# Designing an antibody against a Lentilactobacillus LSM domain protein

The target is an LSM domain-containing protein from Lentilactobacillus: MTTTSSQFISVLMKAFLHKQMVSVELTDSHLSGSVIGIRDSQLFLQTLDKQITKIPLDQIKSAKVL

The starting binder is an antibody Fv with heavy and light chains: VH: EVKLEESGGGLVQPGGSMKLSCATSGFTFSDHFMDWVRQSPEKGLEWVAEIETKSLDYATYYAESVKGRFTISRDDSKRRVYLQMNTLRAEDTGIYYCTGNKIEYFSLLYWGQGTLVTVSA VL: DVVMTQTPLSLPVSLGNQASISCRSSQSLLKDYGINYIHWYLQKPGQSPKLLIYKVSDRASGVPDRFSGSGSGTDFTLKISRVEAEDLGVYFCSQGFELPITFGSGTKLEIK

Predicted starting complex, target first:
């Protein structure tokens, strides 16, 4: 069973509240952007090109503030 | 100056079909999720469907009560959202509102005036 | 689905007095997330609902500061410090936290 991300949710939430950029590690890649929000166990991220993407929380390996 | 105008409602028999349309102006349509919400005396406000933005591949979501019968769609170039309703039932009767969902809030920020759908034999 | 329970269902109030409306969610809306997507809408007679308060306590554009929202966990409150005639209508709470979006049954604010 996949642990659903409690280990890095506080990082994402702090970045959201402080309007900081994050880097999110996936299986073979990283995505960077601003946290827009979290709904339905999905992270909504606005990338530098202003596009919104969403990432299931259980696919995130790690997150850090940039 | 924000306007959402629903159309296409009316009287329809059970089992029938109807397509609602919503014309929008005064906001950046392509940046908003768009939702349909209906209102009836029996059930109050009831969320029906949502369609996401182009960057999210226009993903769609439906209330369980309408899944398989209703299809939400959007045309960003025309700033319109649609609701195709098939196999209509009496419990689908209500006022249908087109709404603009503000992603940062996940709230229904913009509402149209609604269009009445009556499903009756 | 998250059930939103409002009390009271009807709230008669004298002009100038305070009104308070309660909303309870059937489950905590984010386990460890810390953001509460609880929103309040006002539907005036003959009109569609309009956003009043979002994210528990933030006022929508044009909403006077006599409206305030508070709460956390499962318990949320809307207060109107001095009720005016234009405040009449039905107030709905809602959660935008998970699909399906769900609404309370409404509280009808009336002048007594």
């Amino acid at each position: 069973m996949t642990t659903t991300s409690s280990q890095f949710i506080s990082v994402l939430m702090k970045a959201f509240l402080h309007k900081q950029m994050v880097s999110v590690e996936l299986t073979d890649s990283h995505l960077s952007g601003s946290v827009i929000g979290i709904r339905d166990s999905q992270l909504f991220l606005q990338t530098l090109d202003k596009q919104i993407t969403k990432i299931p929380l259980d696919q995130i390996k790690s997150a850090k503030v940039l | 100056e924000v306007k959402l105008e629903e159309s296409g409602g009316g009287l329809v028999q059970p089992g029938g079909s109807m397509k609602l349309s919503c014309a929008t102006s005064g906001f950046t349509f392509s940046d908003h999720f768009m939702d349909w919400v209906r209102q009836s005396p029996e059930k109050g406000l009831e969320w029906v469907a949502e369609i996401e933005t182009k960057s999210l591949d226009y993903a769609t979501y439906y209330a369980e009560s309408v899944k398989g019968r209703f299809t939400i769609s959007r045309d960003d170039s025309k700033r319109r959202v649609y609701l195709q309703m098939n196999t209509l039932r009496a419990e689908d009767t209500g006022i249908y509102y087109c709404t603009g969902n503000k992603i940062e809030y996940f709230s229904l920020l913009y509402w149209g005036q609604g269009t009445l759908v009556t499903v009756s034999a | 689905d998250v059930v939103m329970t409002q009390t009271p269902l009807s709230l008669p109030v004298s002009l100038g007095n305070q009104a308070s409306i309660s909303c309870r969610s059937s489950q905590s809306l984010l386990k460890d997330y810390g953001i509460n997507y609880i929103h309040w809408y006002l539907q005036k007679p003959g009109q569609s609902p309009k956003l009043l308060i979002y994210k528990v306590s933030d006022r929508a554009s044009g909403v006077p500061d006599r409206f305030s929202g508070s709460g956390s966990g499962t318990d949320f409150t809307l207060k109107i410090s001095r009720v005016e005639a234009e405040d009449l209508g039905v107030y709905f709470c809602s959660q935008g936290f998970e699909l399906p979006i769900t609404f309370g049954s409404g509280t009808k604010l009336e002048i007594k």

The site spans a largely hydrophobic helix, including target I9, M13 and F16, and strands carrying target I38, F44 and the positively charged R39 and K54, with D40 in a loop. At the start, the light chain covers the helix and that loop, while the heavy chain lies over the strands. Numbering is sequential along each chain. All structures and binding changes here are computed predictions, not measurements.

Step 1. Problem: How does light F97Q compare with the starting design? Solution: Predicted affinity is essentially unchanged. This CDR-L3 position forms a backbone-to-backbone hydrogen bond with target D40, which survives the swap. Glutamine adds a hydrogen bond to the backbone of target I38, with no clear benefit. The main chain seems to do the work here, and F97 stays.

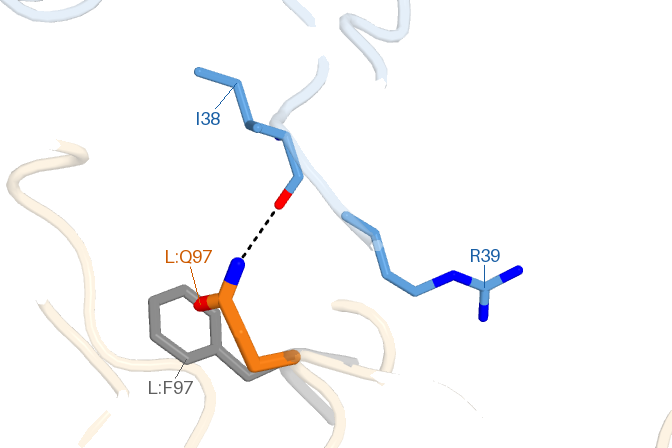
Light F97Q near target I38 and R39, with the old side chain in gray, the new one in orange and target residues in blue. Here and below, any dashes link polar atoms that lie close in one sampled model; some don't hold up in repeat predictions, and the text doesn't count them.

Step 2. Problem: What does light Y33D do? Solution: The variant is predicted to bind worse. In CDR-L1, the tyrosine rests against target I9 and I38, two hydrophobic side chains that would be poor company for a small, charged aspartate. That explanation is tentative, because the variant cannot be placed reliably on the target. Y33 is kept.

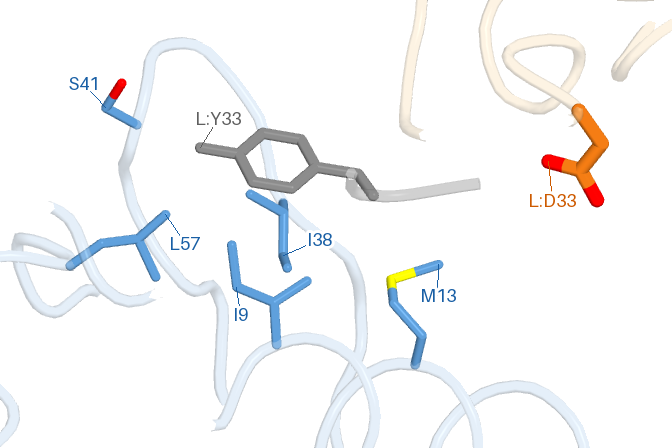
Light Y33D laid onto the earlier design's pose, with target I9, M13, I38, S41 and L57.

Step 3. Problem: What happens with heavy E52N? Solution: Predicted binding stays about level. The CDR-H2 glutamate forms salt bridges with target R39 and K54, whereas asparagine only grazes R39. The antibody also shifts: heavy Y61 gains contact with target R39 and D40, and heavy I103 with target F16, while heavy F33 and S55 lose their partners. The new contacts may offset the lost ones. The starting design remains the best so far.

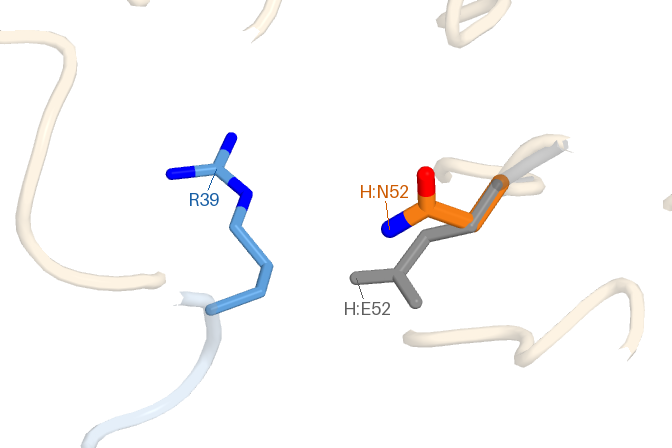
Heavy E52N beside target R39, with the old binder laid onto the new pose.

Step 4. Problem: How does light N36L fare? Solution: Predicted affinity increases. The CDR-L1 asparagine has no lasting contact with the target, but leucine reaches target F16 and L17, plausibly a good match of nonpolar surfaces. The loop's other contacts rearrange too. Light L30 picks up target I9, light Y33 trades I9 for target S10 and L17, and light I35 leaves target M13 and F16. This becomes the best design so far.

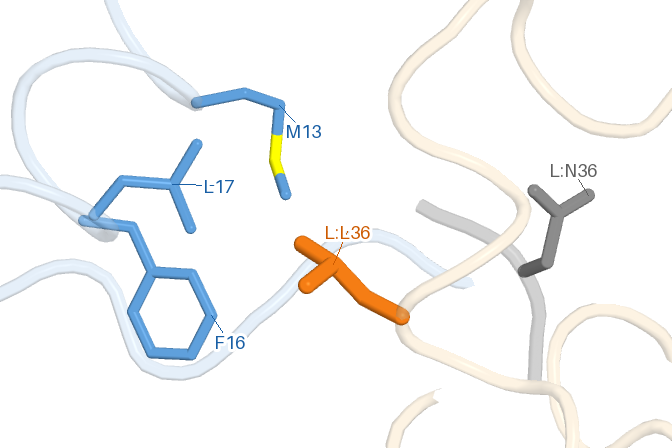
Light N36L with target M13, F16 and L17.

Step 5. Problem: What is the effect of heavy F33I? Solution: Predicted binding is weaker. The CDR-H1 phenylalanine sits against target F44, and isoleucine makes no consistent target contact. Both are hydrophobic, so the ring's reach and flat shape probably matter. Across the interface, light Y33 moves from target L17 back to I9. The mutation is dropped.

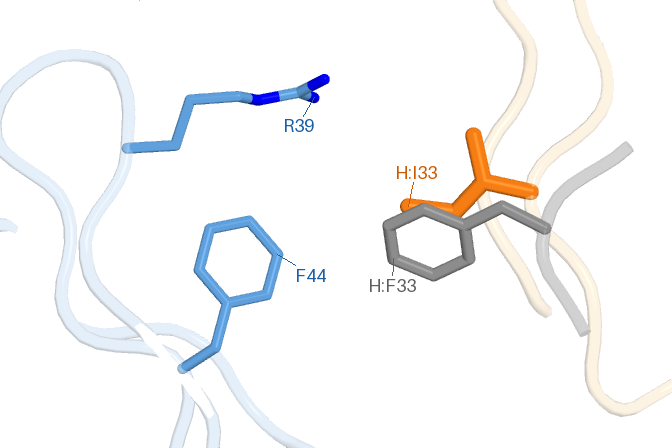
Heavy F33I with target R39 and F44.

Step 6. Problem: Where does light I35Y leave the design? Solution: It is predicted to bind better. Since step 4, this CDR-L1 isoleucine has had no stable target contact. Tyrosine just brushes target L17, and heavy E104 comes to rest against target F16. Such small changes do not fully explain the gain, though the larger ring may help position the loops. The best design so far now carries light N36L + I35Y.

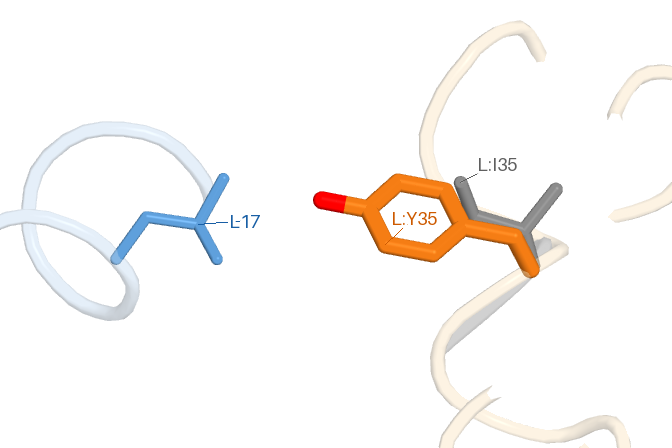
Light I35Y beside target L17.

Step 7. Problem: What comes of heavy S55M? Solution: Predicted affinity decreases. The CDR-H2 serine touches target Q51 and hydrogen-bonds to the backbone of target I52. Methionine lies against I52 but gives up both interactions. Heavy F33 gains target R39, while heavy L56 loses target T53 and light L36 loses target F16. A small polar residue seems to suit this strand better, so S55 stays.

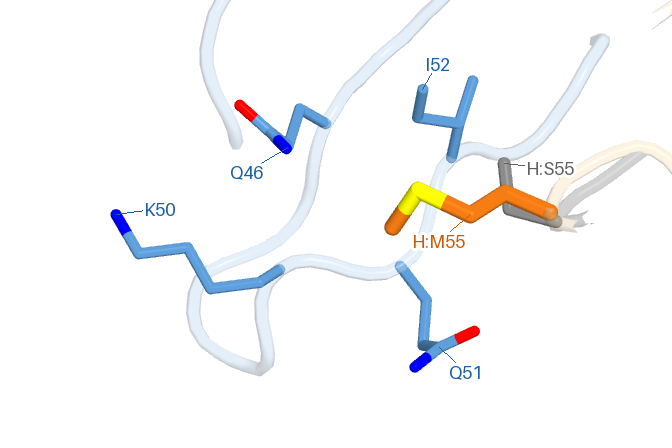
Heavy S55M with target Q46, K50, Q51 and I52, the old binder laid onto the new pose.

Step 8. Problem: How does heavy E50Q + F106D turn out? Solution: The pair is predicted to bind far worse. Beforehand, heavy E50 in CDR-H2 forms a salt bridge with target R39, and heavy F106 in CDR-H3 covers target G37, R39 and F44. The mutations remove a charge partner and a broad aromatic surface together. With no trustworthy pose for the variant, its contacts are unknown, and this step alone cannot divide the blame. Neither is kept.

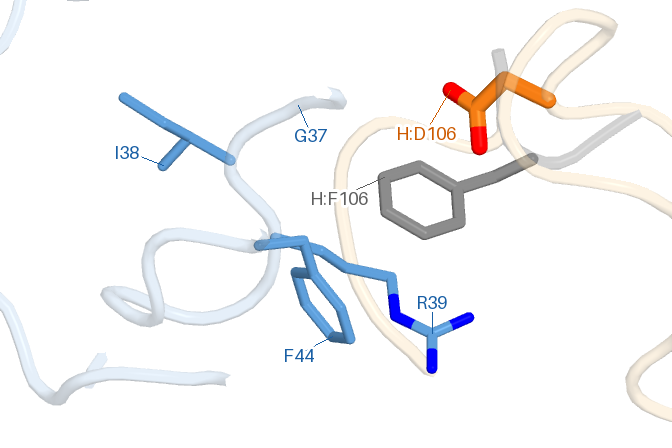
Heavy F106D laid onto the earlier design's pose, with target G37, I38, R39 and F44.

Step 9. Problem: What does heavy E50Q do by itself? Solution: Predicted binding weakens. Glutamine still hydrogen-bonds to target R39, but being neutral it cannot form the salt bridge, which suggests that the charge matters. The loss is smaller than in step 8, implying that heavy F106D adds to the damage there. E50 is retained.

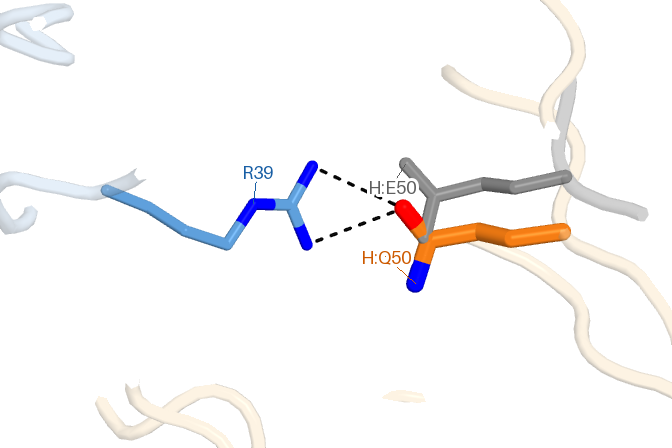
Heavy E50Q beside target R39.

Step 10. Problem: What follows from light L30F + L99E? Solution: Predicted affinity decreases sharply. In CDR-L1, phenylalanine touches the same target I9, M13 and I38 as leucine. In CDR-L3, glutamate keeps its backbone hydrogen bond to target D40 and gains a salt bridge with target R39, but brings its negative charge close to D40. Heavy E52 meanwhile loses its own bridge to R39. Repulsion and competition for the arginine may be responsible, although a poorly fitting ring cannot be excluded. Both leucines stay.

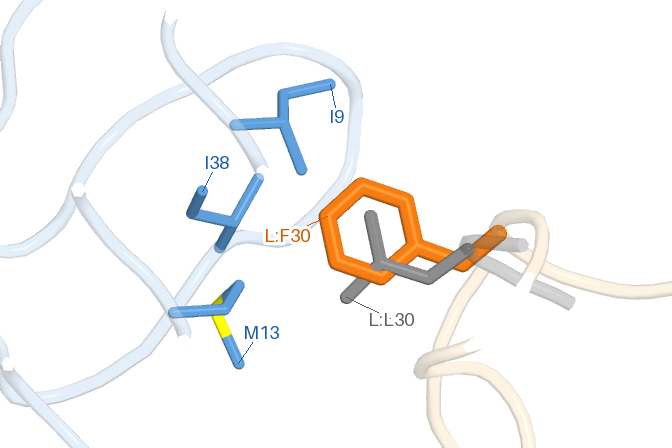
Light L30F with target I9, M13 and I38.

Step 11. Problem: How does the design respond to heavy F33W + E52D? Solution: Predicted binding is much weaker. Tryptophan still meets target F44, and the shorter aspartate keeps the salt bridge to target K54 but not to R39. Light L99 also loses its packing against R39, while light L36 gains target M13. Since step 3 tolerates losing both bridges, one missing bridge is an incomplete explanation. The bulkier ring may disturb the fit, but neither mutation is tested alone. The pair is discarded.

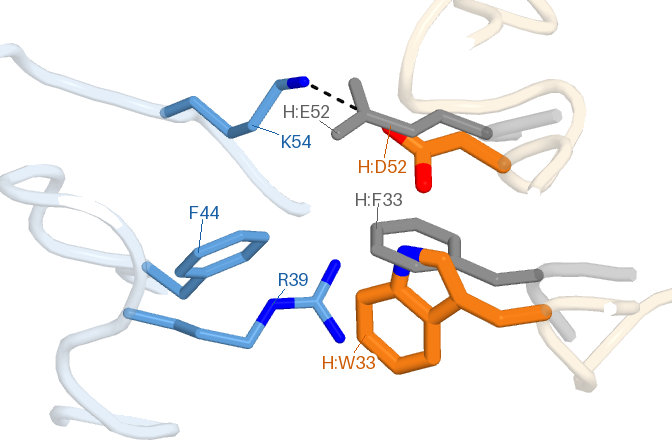
Heavy F33W + E52D with target R39, F44 and K54.

Step 12. Problem: What about light L36H? Solution: This design is predicted to bind worse. The more polar histidine fails to hold leucine's contacts with target F16 and L17. Heavy E104 also loses target F16, light L30 loses target I9, and light Y33 loses target S10. As with the original asparagine, polarity seems a poor match for this part of the helix. L36 remains.

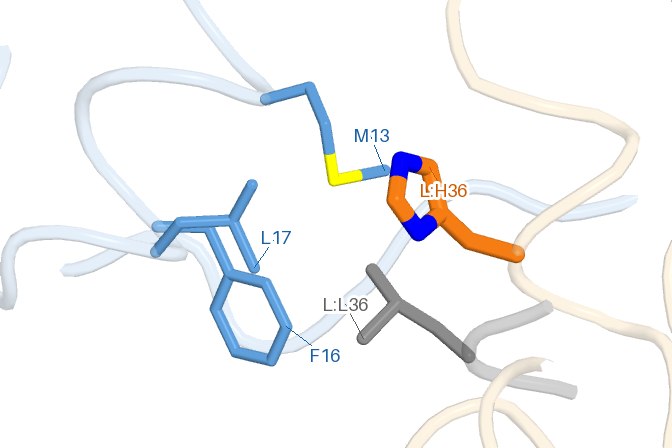
Light L36H with target M13, F16 and L17.

Step 13. Problem: What changes with light Y33L? Solution: Predicted affinity goes down. The tyrosine now spans target S10, M13 and L17, whereas leucine reaches only M13. Together with step 2, this suggests that the position needs a large ring, and that hydrophobicity alone is insufficient. Y33 stays.

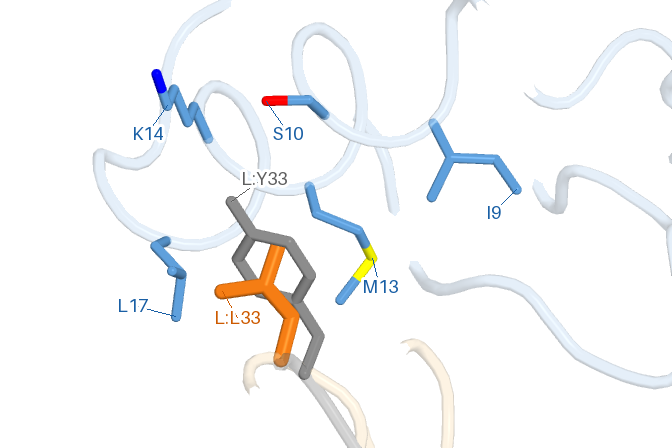
Light Y33L with target I9, S10, M13, K14 and L17.

Step 14. Problem: What is the result of heavy E52P? Solution: Predicted binding is weaker. Proline loses the salt bridges to target R39 and K54 and makes no lasting contact in their place. Asparagine also gives up those bridges, but with compensating contacts that do not appear here. Proline's rigid backbone may add a further cost in CDR-H2. The glutamate is kept.

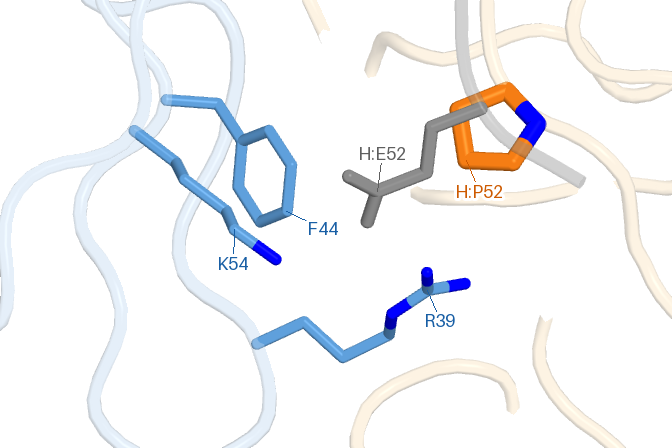
Heavy E52P with target R39, F44 and K54.

Step 15. Problem: How does heavy L108P + light G34E compare? Solution: The pair is predicted to bind better. Neither position, in CDR-H3 and CDR-L1 respectively, touches the target consistently before or after. Heavy F106 gains target I38, while heavy E104 and Y105 leave target F16 and heavy S55 loses its hydrogen bond to the backbone of target I52. These contacts do not readily explain the gain. Adding proline and removing glycine could restrict loop flexibility, but neither mutation can be credited alone. Both are carried forward.

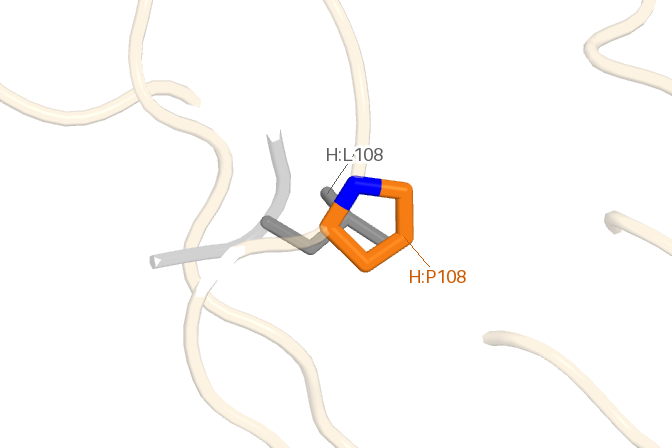
Heavy L108P, with no target residue close enough to be drawn.

The best design overall carries heavy L108P and light G34E + I35Y + N36L. It is predicted to bind far better than the start, and its interface is modelled with confidence.

Its sequences are: VH: EVKLEESGGGLVQPGGSMKLSCATSGFTFSDHFMDWVRQSPEKGLEWVAEIETKSLDYATYYAESVKGRFTISRDDSKRRVYLQMNTLRAEDTGIYYCTGNKIEYFSPLYWGQGTLVTVSA VL: DVVMTQTPLSLPVSLGNQASISCRSSQSLLKDYEYLYIHWYLQKPGQSPKLLIYKVSDRASGVPDRFSGSGSGTDFTLKISRVEAEDLGVYFCSQGFELPITFGSGTKLEIK

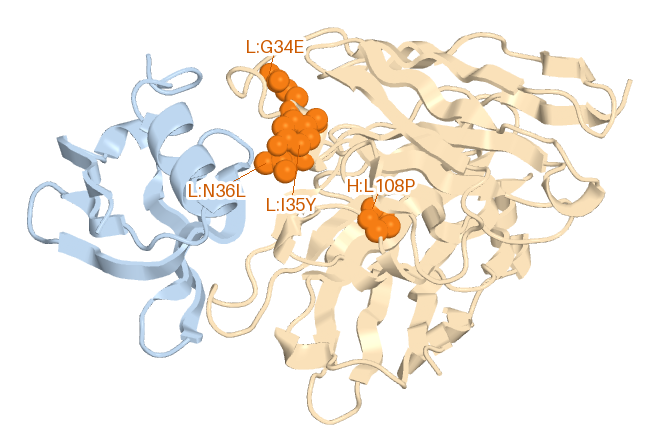
The final complex, with the target in pale blue, the binder in pale orange and side chains that differ from the start as orange spheres.

So what does this target want? Along its helix, the predictions favor broad, mostly nonpolar cover from CDR-L1: leucine at light 36 against target F16, and tyrosine at light 33 across target S10, M13 and L17. Light L30 covers target I9 and I38. Tyrosine at light 35 and the heavy P108 + light E34 pair also help, apparently indirectly.

On the strands, the predictions favor phenylalanine at heavy 33 against target F44, and probably at heavy 106 as well. Target R39 is best served by a negative charge at heavy 50. Glutamate at heavy 52 pairs with both R39 and K54, although asparagine is tolerated with a shifted pose. Heavy 55 prefers a small serine beside target Q51, and light 97 and 99 hold target D40 through backbone hydrogen bonds.

The predictions argue against shrinking the aromatic contacts, making light 36 polar, neutralizing heavy 50, or putting proline at heavy 52 or methionine at heavy 55. On evidence from paired mutations only, they also advise caution with extra bulk at heavy 33 or light 30, and with another negative charge beside target D40.